Client: The target is a type II toxin-antitoxin system HicB family antitoxin from Chloroflexota.

Target sequence: MTQRFAISVALDDYGHLTGSVPALEGCAATGRDMEEMLERLEEEVKLQLTDRGEIDGDIELVGYDIRVV

Starting antibody Fv, numbered sequentially along each chain: VH: EVQLVESGGDLVKPGGSLKLSCAASGFIFSKYWMSWVRQTPDKRLEWVATIKGDGSDTYYPDTVKGRFTISRDNAKNTLYLQMSSLKSEDTAMYYCTRFLGGSSSPGRILRYWGQGTSVTVSS VL: NIMMTQSPSSLAVSAGEKVTMNCKSSQSLSYGSPPYNNLAWYQQKPGQSPKLLIYWASKRASGVPDRFTGSGSGTDFTLTISSVQTEDLAVYYCHQSDRDYSFTFGGGTKLEIK

Here is the predicted structure of the unmutated complex.
Amino acid sequence: MTQRFAISVALDDYGHLTGSVPALEGCAATGRDMEEMLERLEEEVKLQLTDRGEIDGDIELVGYDIRVV
Amino acid sequence: EVQLVESGGDLVKPGGSLKLSCAASGFIFSKYWMSWVRQTPDKRLEWVATIKGDGSDTYYPDTVKGRFTISRDNAKNTLYLQMSSLKSEDTAMYYCTRFLGGSSSPGRILRYWGQGTSVTVSS
Amino acid sequence: NIMMTQSPSSLAVSAGEKVTMNCKSSQSLSYGSPPYNNLAWYQQKPGQSPKLLIYWASKRASGVPDRFTGSGSGTDFTLTISSVQTEDLAVYYCHQSDRDYSFTFGGGTKLEIK
């Protein structure tokens, strides 16, 4: 089964991207670009789900909003 | 359920040494950064040490650098704080803490705290 | 080092009242937009360990009642309790966690219930 998580993305004051998963407490990751940030964010999602025994197949990150000042 | 249980606090004389332990359970220990934070008798909270999940990086404030060593044994799910050259100002309740997110998380938010272990440094 | 200053140092209110307490940092804690702030609030009830209430300035930790609200950005942050309960008697600490691993706590605000 594929578990889908909506994400929110922001550009920080060092020019890096930070993504977060609002549905998961404190679930966020930072990367130099979108690809790196998404890879790290997926790792954080998997970690949280594994700790809770809630892994149920593949993870998909969907629907993001990029916010820049 | 995340549990953190500190032990090893004691009464020691100035100049002495002490090793604190923190037994962790309920999460994948090696994937999380851990910290020690102390609370002095006047109730101020002070950061003491931080260690990366795999143990490869450690960080300390100047107040304890060179005297305290944080370490971890990921096979035993245990965090340690080796203290030496203890001073009266090291008297505090020492808390084991776990970060909110895993190693890729940007924040150093202290999500879980143990019950603490008391260290008294007195003549 | 980033210095964190909390005010007031103590206050006393009746149950049901609104409480506001403040935390000011010596340097900006903001990361871009919207307010991703490197600030947390902790509650410590008598005889207990600190407990996370708010992270990233405004996000409630799991299990924290809706009456607790964090707000602010940059250097000025606020914790608000909309209707204080008797079990809210505690010391409240703000805490910054910087990218350079320098961690500092405010001196705390002691809340008493009349």

Consultant: Every structure and outcome here is a computed prediction, with no binding measurements behind it.

Client: The first round combines heavy-chain R111→M with light-chain S62→G and R99→K. What happens?

Consultant: Heavy-chain R111 forms a salt bridge with target E25, whose other partner, light-chain S62, hydrogen-bonds through its backbone. Light-chain R99 pairs with target D12 and rests against Y14. The combination is predicted to be strongly deleterious, and no reliable binding pose emerges. Methionine cannot pair with an acid, a plausible cause, though the mutations are not separated.

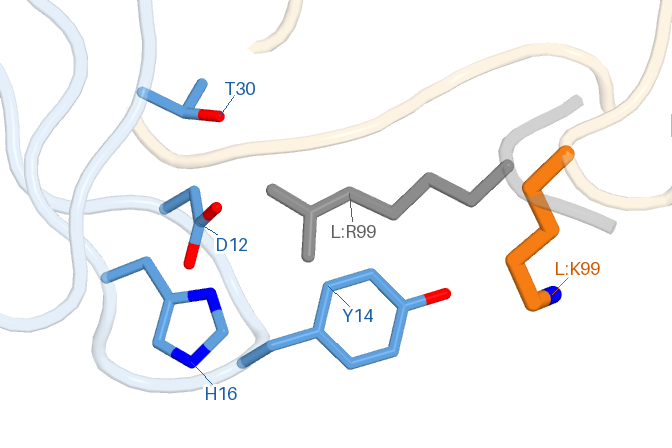
Light-chain R99→K near target D12, Y14, H16 and T30, with the old side chain gray, the new one orange and target residues blue. Each close-up shows one of several predicted models, with close polar atoms joined by dashes; the discussion ignores those that don't recur across predictions.

Client: What about heavy-chain K31→V with light-chain Y55→K?

Consultant: K31 lies against target L47. Y55, a framework residue, covers target E25 and G26 and hydrogen-bonds to the G26 backbone. The variant is predicted to bind much more weakly and cannot be placed with confidence. Glycine leaves backbone exposed for a flat ring to cover, which flexible lysine may do poorly; shortening K31 could also matter.

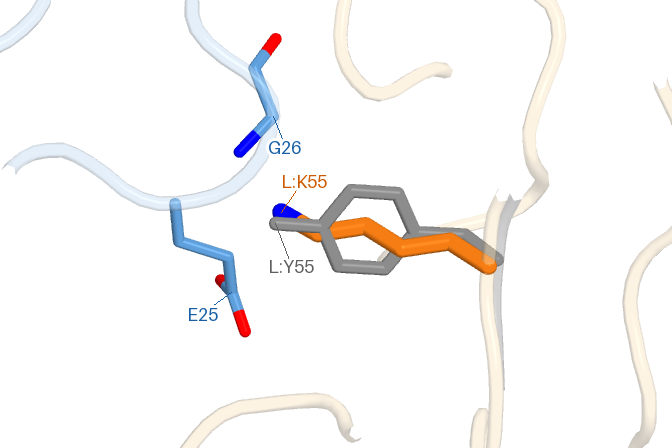
Light-chain Y55→K beside target E25 and G26, with the variant laid onto the earlier design's pose.

Client: Next come heavy-chain S105→F, P106→V and R111→S, all in CDR-H3.

Consultant: S105 grazes target G26, A28 and E44, P106 sits against A28, and R111 pairs with E25. This set ranks far lower, without a dependable pose. Losing arginine's charge, adding bulk and removing proline's restraint on the loop are all possible causes.

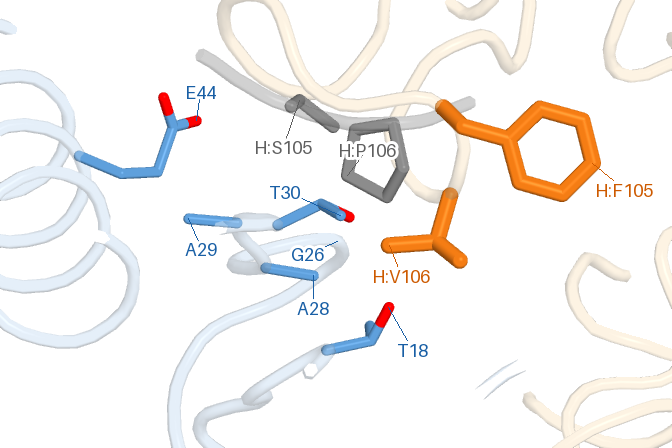
Heavy-chain P106→V and S105→F near target T18, G26, A28, A29, T30 and E44.

Client: And heavy-chain L100→G, S104→F and R111→P?

Consultant: L100 lies over target E25 and G26, and R111 pairs with E25. S104 nestles against target R40 and E44, with a backbone hydrogen bond to E44. These mutations are computed to be highly unfavorable, leaving the pose uncertain. They probably strip the cover from E25 while pushing a greasy ring between charged side chains.

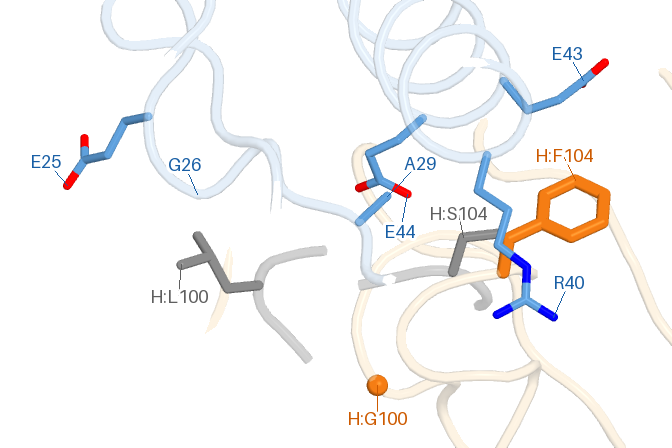
Heavy-chain S104→F and L100→G near target E25, G26, A29, R40, E43 and E44.

Client: How do light-chain Y31→R, Y55→Q and S62→E fare?

Consultant: Y31 only brushes target D13, while Y55 and S62 hold the target's E25–G26 loop. The trio is predicted to diminish binding sharply, again with no trustworthy pose. Glutamine lacks tyrosine's broad face, and the new glutamate might repel E25. The starting design is still the current lead.

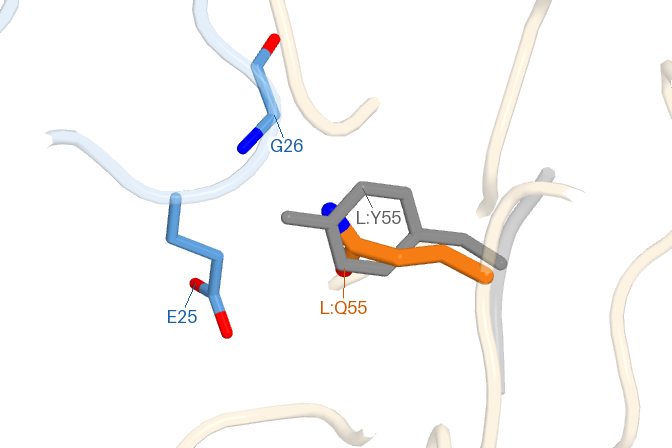
Light-chain Y55→Q beside target E25 and G26, with the variant laid onto the earlier design's pose.

Client: Take heavy-chain I28→T with light-chain Y36→F.

Consultant: I28, in CDR-H1, leans on target L47 and T50 and makes a backbone hydrogen bond to D51. Y36, in CDR-L1, has no stable contact. The pair is predicted to be beneficial and becomes the current lead. T28 gives up the packing but keeps the backbone bond and adds a side-chain bond to D51, while F36 settles against target T18. A hydroxyl suits aspartate, and a less polar ring may suit threonine's methyl group; either could drive the gain.

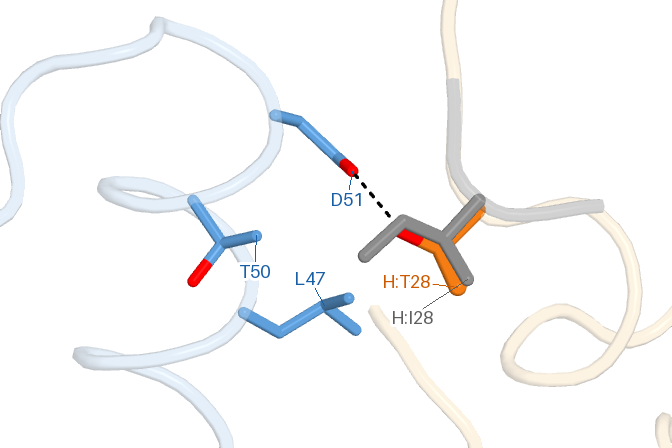
Heavy-chain I28→T beside target L47, T50 and D51.

Client: From there, what of heavy-chain T28→P, S104→V and S105→D?

Consultant: T28 bonds to target D51. S104 touches target R40 and hydrogen-bonds to E43, and both serines reach E44 through their backbones. The result ranks far lower, and its pose is unresolved. Proline has no backbone NH to donate, valine has no hydroxyl, and aspartate would bring negative charge near E44, so each is suspect.

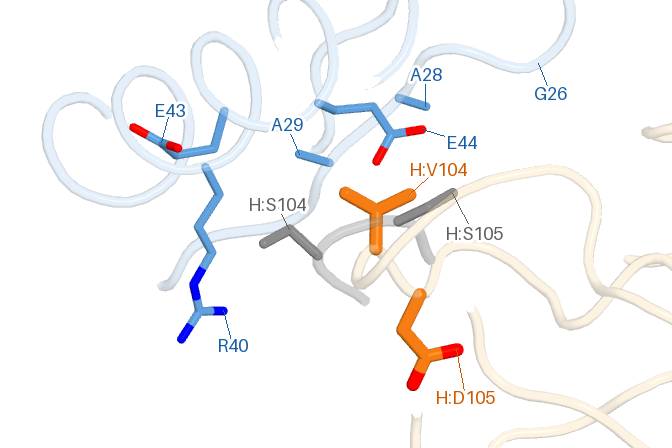
Heavy-chain S104→V and S105→D near target G26, A28, A29, R40, E43 and E44.

Client: The next round has heavy-chain S103→H with light-chain P35→E and Y101→F.

Consultant: S103 skims target E44, and neither P35 nor Y101 has a lasting contact. Together they are predicted to boost binding, and all join the current lead. E35 forms a salt bridge with target R67, while light-chain P34 now meets target V69 and light-chain F36 reaches S20. H103 remains marginal and F101 unengaged. A better seated CDR-L1 is the likeliest explanation, although E35 is not tested alone.

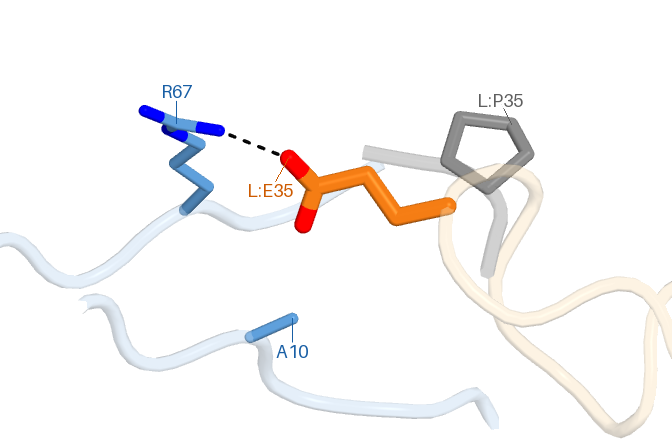
Light-chain P35→E near target A10 and R67.

Client: What follows from light-chain G32→T, F36→L and R99→H?

Consultant: G32 lightly touches target D12, D13 and V69, F36 rests on T18 and S20, and R99 now only lies against Y14. The set is predicted to be neutral and is not kept. L36 retains T18, but T32 and H99 have no steady partner. Heavy-chain S104 and P106 gain target E43 and T30 respectively, and light-chain S33 gains T18, perhaps compensating. Neither the ring at 36 nor the arginine at 99 seems essential.

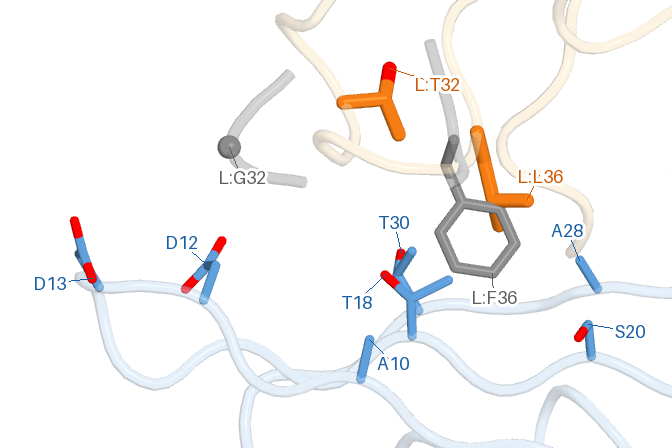
Light-chain F36→L and G32→T near target A10, D12, D13, T18, S20, A28 and T30.

Client: Consider heavy-chain G102→K and S104→H with light-chain S62→Y.

Consultant: G102 and S104 make backbone bonds to target E44, and S104 also contacts R40 and the T30 backbone. S62 bonds to target E25. This variant is computed to be very unfavorable. Yet K102 gains a salt bridge with target E43, H104 hydrogen-bonds to R40, and Y62 bonds to the A23 and E25 backbones. H104 does lose E44, but the contacts hardly explain so large a drop.

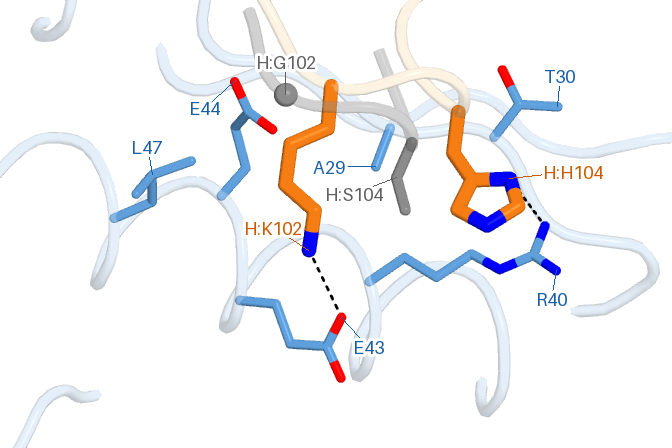
Heavy-chain S104→H and G102→K near target A29, T30, R40, E43, E44 and L47.

Client: What about heavy-chain I109→T and light-chain S102→R?

Consultant: These CDR3 residues make no consistent contact with the target. The variant ranks about level, so the current lead stands. The replacements find no partner either, which probably explains why polarity and charge matter little here.

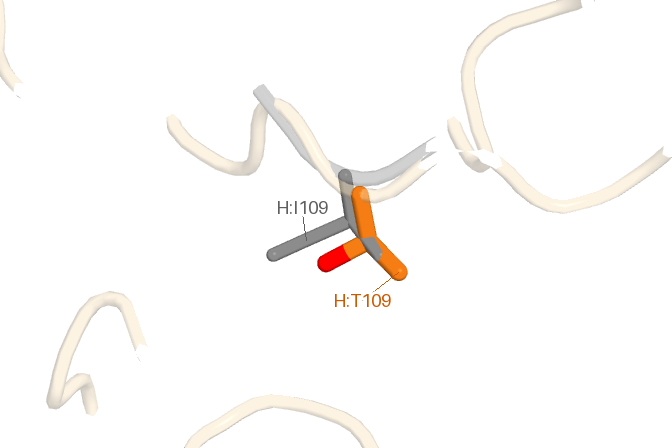
Heavy-chain I109→T, with no target residue close enough to be drawn.

Client: And heavy-chain D57→S with light-chain S33→N?

Consultant: D57, in CDR-H2, has no regular partner, and S33 grazes target A10, D12 and V69. Predicted binding is essentially unchanged, and neither is retained. S57 stays unengaged and N33 only brushes A10, so little is apparently gained or lost.

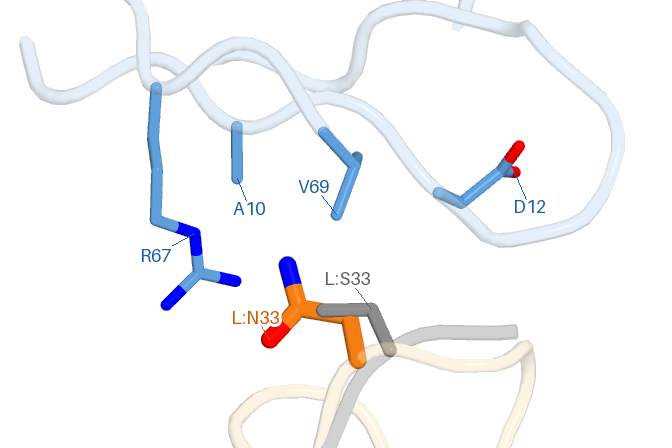
Light-chain S33→N near target A10, D12, R67 and V69.

Client: Now heavy-chain G102→K appears with light-chain Y31→N.

Consultant: G102 has its backbone bond to target E44, and Y31 just reaches D12. This pair is predicted to be neutral and is set aside. K102 keeps that bond, pairs with target E43 and touches L47, while N31 meets Y14. Heavy-chain H103 gains target R40 and E43, but heavy-chain S104 loses its R40 packing and E44 bond, and L100 slips off E25. It looks like an even trade. Since lysine is tolerated here, the earlier drop more likely involves heavy-chain S104→H or light-chain S62→Y.

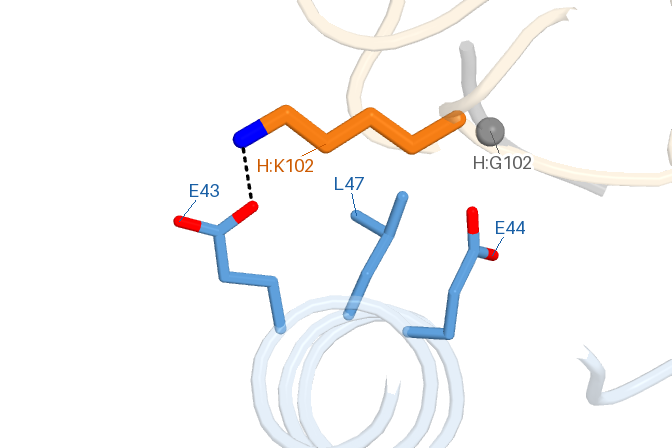
Heavy-chain G102→K beside target E43, E44 and L47.

Client: How about light-chain S33→N with F103→S?

Consultant: S33 has only its glancing contacts, and F103, in CDR-L3, has no steady ones. The variant ranks about the same and is not adopted. N33 rests against target D12, S103 stays unengaged, and light-chain F36 loses target S20. These small shifts may cancel.

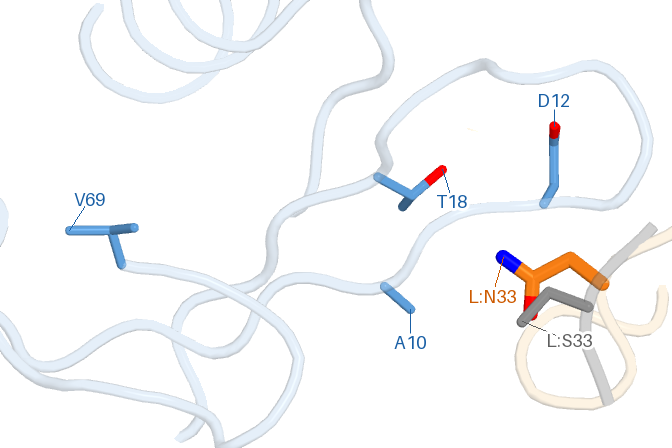
Light-chain S33→N near target A10, D12, T18 and V69.

Client: Then heavy-chain W33→Y with light-chain S33→N and N37→I?

Consultant: Neither W33 nor N37 holds the target, and S33 is at its fringe. This design is predicted to bind more tightly and becomes the current lead. N33 now lies against target V69, while heavy-chain Y33 and light-chain I37 have no stable contact. Because S33→N appears in two neutral rounds, its companions probably contribute, perhaps by shaping the loops. The contacts do not show how.

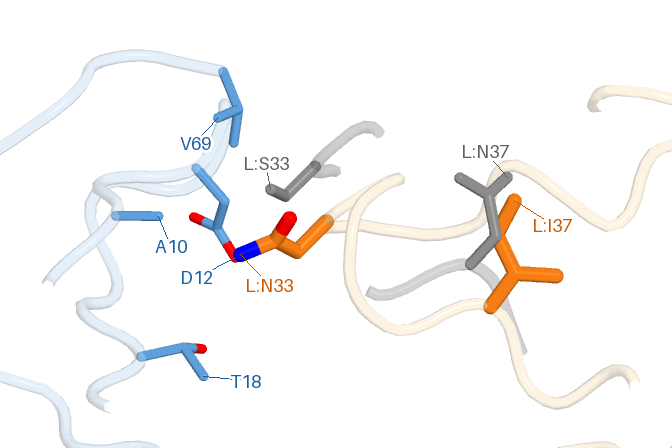
Light-chain S33→N and N37→I near target A10, D12, T18 and V69.

Client: What do heavy-chain T28→N and G101→N do?

Consultant: T28 hydrogen-bonds to target D51 through backbone and side chain, and G101 skims E44. The pair is predicted to be deleterious and is dropped. N28 loses D51 and only grazes target L47 and T50. N101 touches target E44 and bonds to the G26 backbone, but heavy-chain S104 lets go of R40 and E44. Heavy-chain R98 picks up target D51 and P106 reaches T18, apparently without repaying those losses.

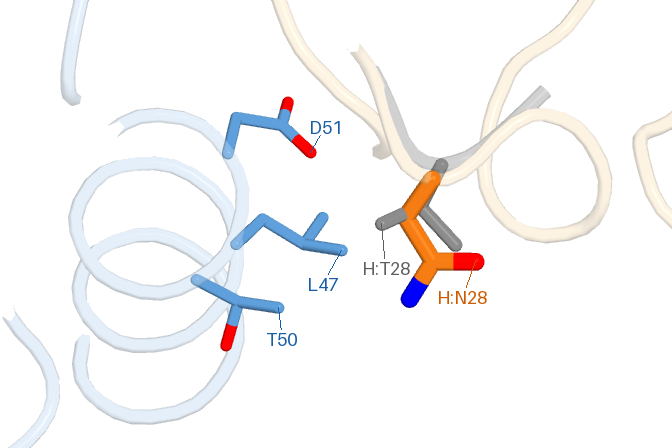
Heavy-chain T28→N beside target L47, T50 and D51.

Client: And heavy-chain F99→I with light-chain S102→R?

Consultant: Neither residue has a persistent target contact. The change is computed to be neutral, leaving the current lead in place. The new side chains are equally unengaged, suggesting some freedom at both positions.

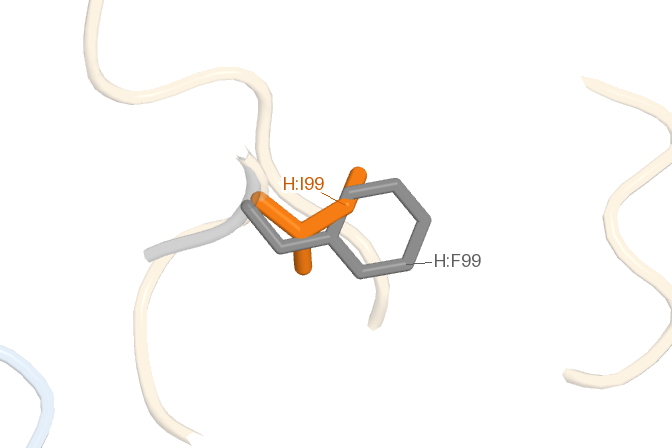
Heavy-chain F99→I, with no target residue near enough to show.

Client: What about heavy-chain G26→A and G102→A?

Consultant: Heavy-chain G26 brushes target D51, and G102 bonds to E44 through its backbone. This variant ranks lower. Both alanines preserve those contacts and heavy-chain T28 gains target L47, but heavy-chain S104 loses E44. Yet the neutral variant with lysine at 102 also loosens S104, so neither that loss nor crowding fully explains it. Lysine's salt bridge may compensate where alanine cannot, or position 26 may need glycine's flexibility.

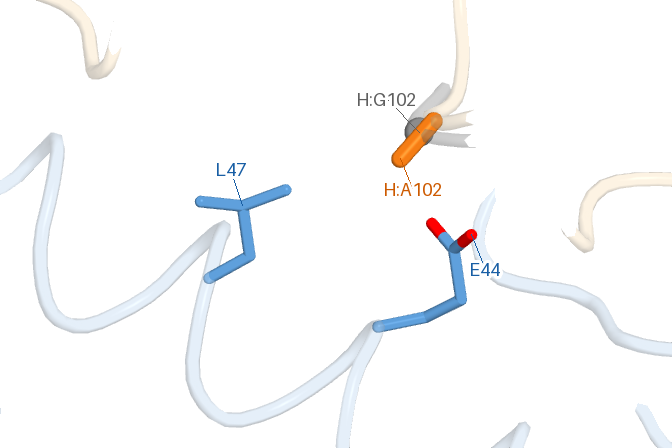
Heavy-chain G102→A beside target E44 and L47.

Client: Which design comes out best overall?

Consultant: The current lead, carrying heavy-chain I28→T, W33→Y and S103→H and light-chain S33→N, P35→E, Y36→F, N37→I and Y101→F. It ranks far higher than the start, with moderate confidence in its predicted interface.

Final sequence: VH: EVQLVESGGDLVKPGGSLKLSCAASGFTFSKYYMSWVRQTPDKRLEWVATIKGDGSDTYYPDTVKGRFTISRDNAKNTLYLQMSSLKSEDTAMYYCTRFLGGHSSPGRILRYWGQGTSVTVSS VL: NIMMTQSPSSLAVSAGEKVTMNCKSSQSLSYGNPEFINLAWYQQKPGQSPKLLIYWASKRASGVPDRFTGSGSGTDFTLTISSVQTEDLAVYYCHQSDRDFSFTFGGGTKLEIK

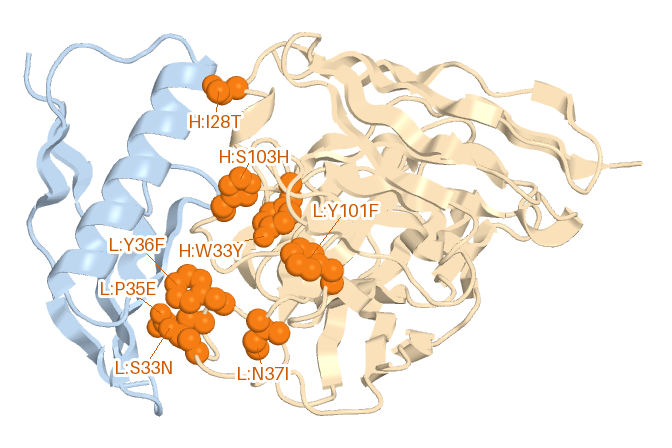
The whole final complex, with the target pale blue, the binder pale orange and side chains that differ from the start as orange spheres.

Client: So what does this target want from a binder?

Consultant: The predictions favor covering its E25–G26 loop and neighboring A28 with broad or nonpolar side chains, namely light-chain Y55 and W56 and heavy-chain L100 and P106. Target E25 also takes a positive charge from heavy-chain R111 and a backbone bond from light-chain S62.

Along the target's helix, they favor small heavy-chain residues at 102, 104 and 105 that offer backbone bonds to E44, though lysine is tolerated at 102. Target D51 suits the hydroxyls of heavy-chain T28 and Y32, while heavy-chain K31 and Y32 cover L47. On the strands and tail, they favor acidic light-chain E35 opposite target R67, a hydrophobic light-chain 36 over T18, and light-chain N33 and P34 against V69.

They disfavor combinations that replace light-chain Y55 or S62 or heavy-chain R111, enlarge heavy-chain S104 or S105, or break heavy-chain 28's backbone bond to target D51. Those mutations always come with others, so individual blame is an inference, and extra contacts alone do not guarantee tighter predicted binding.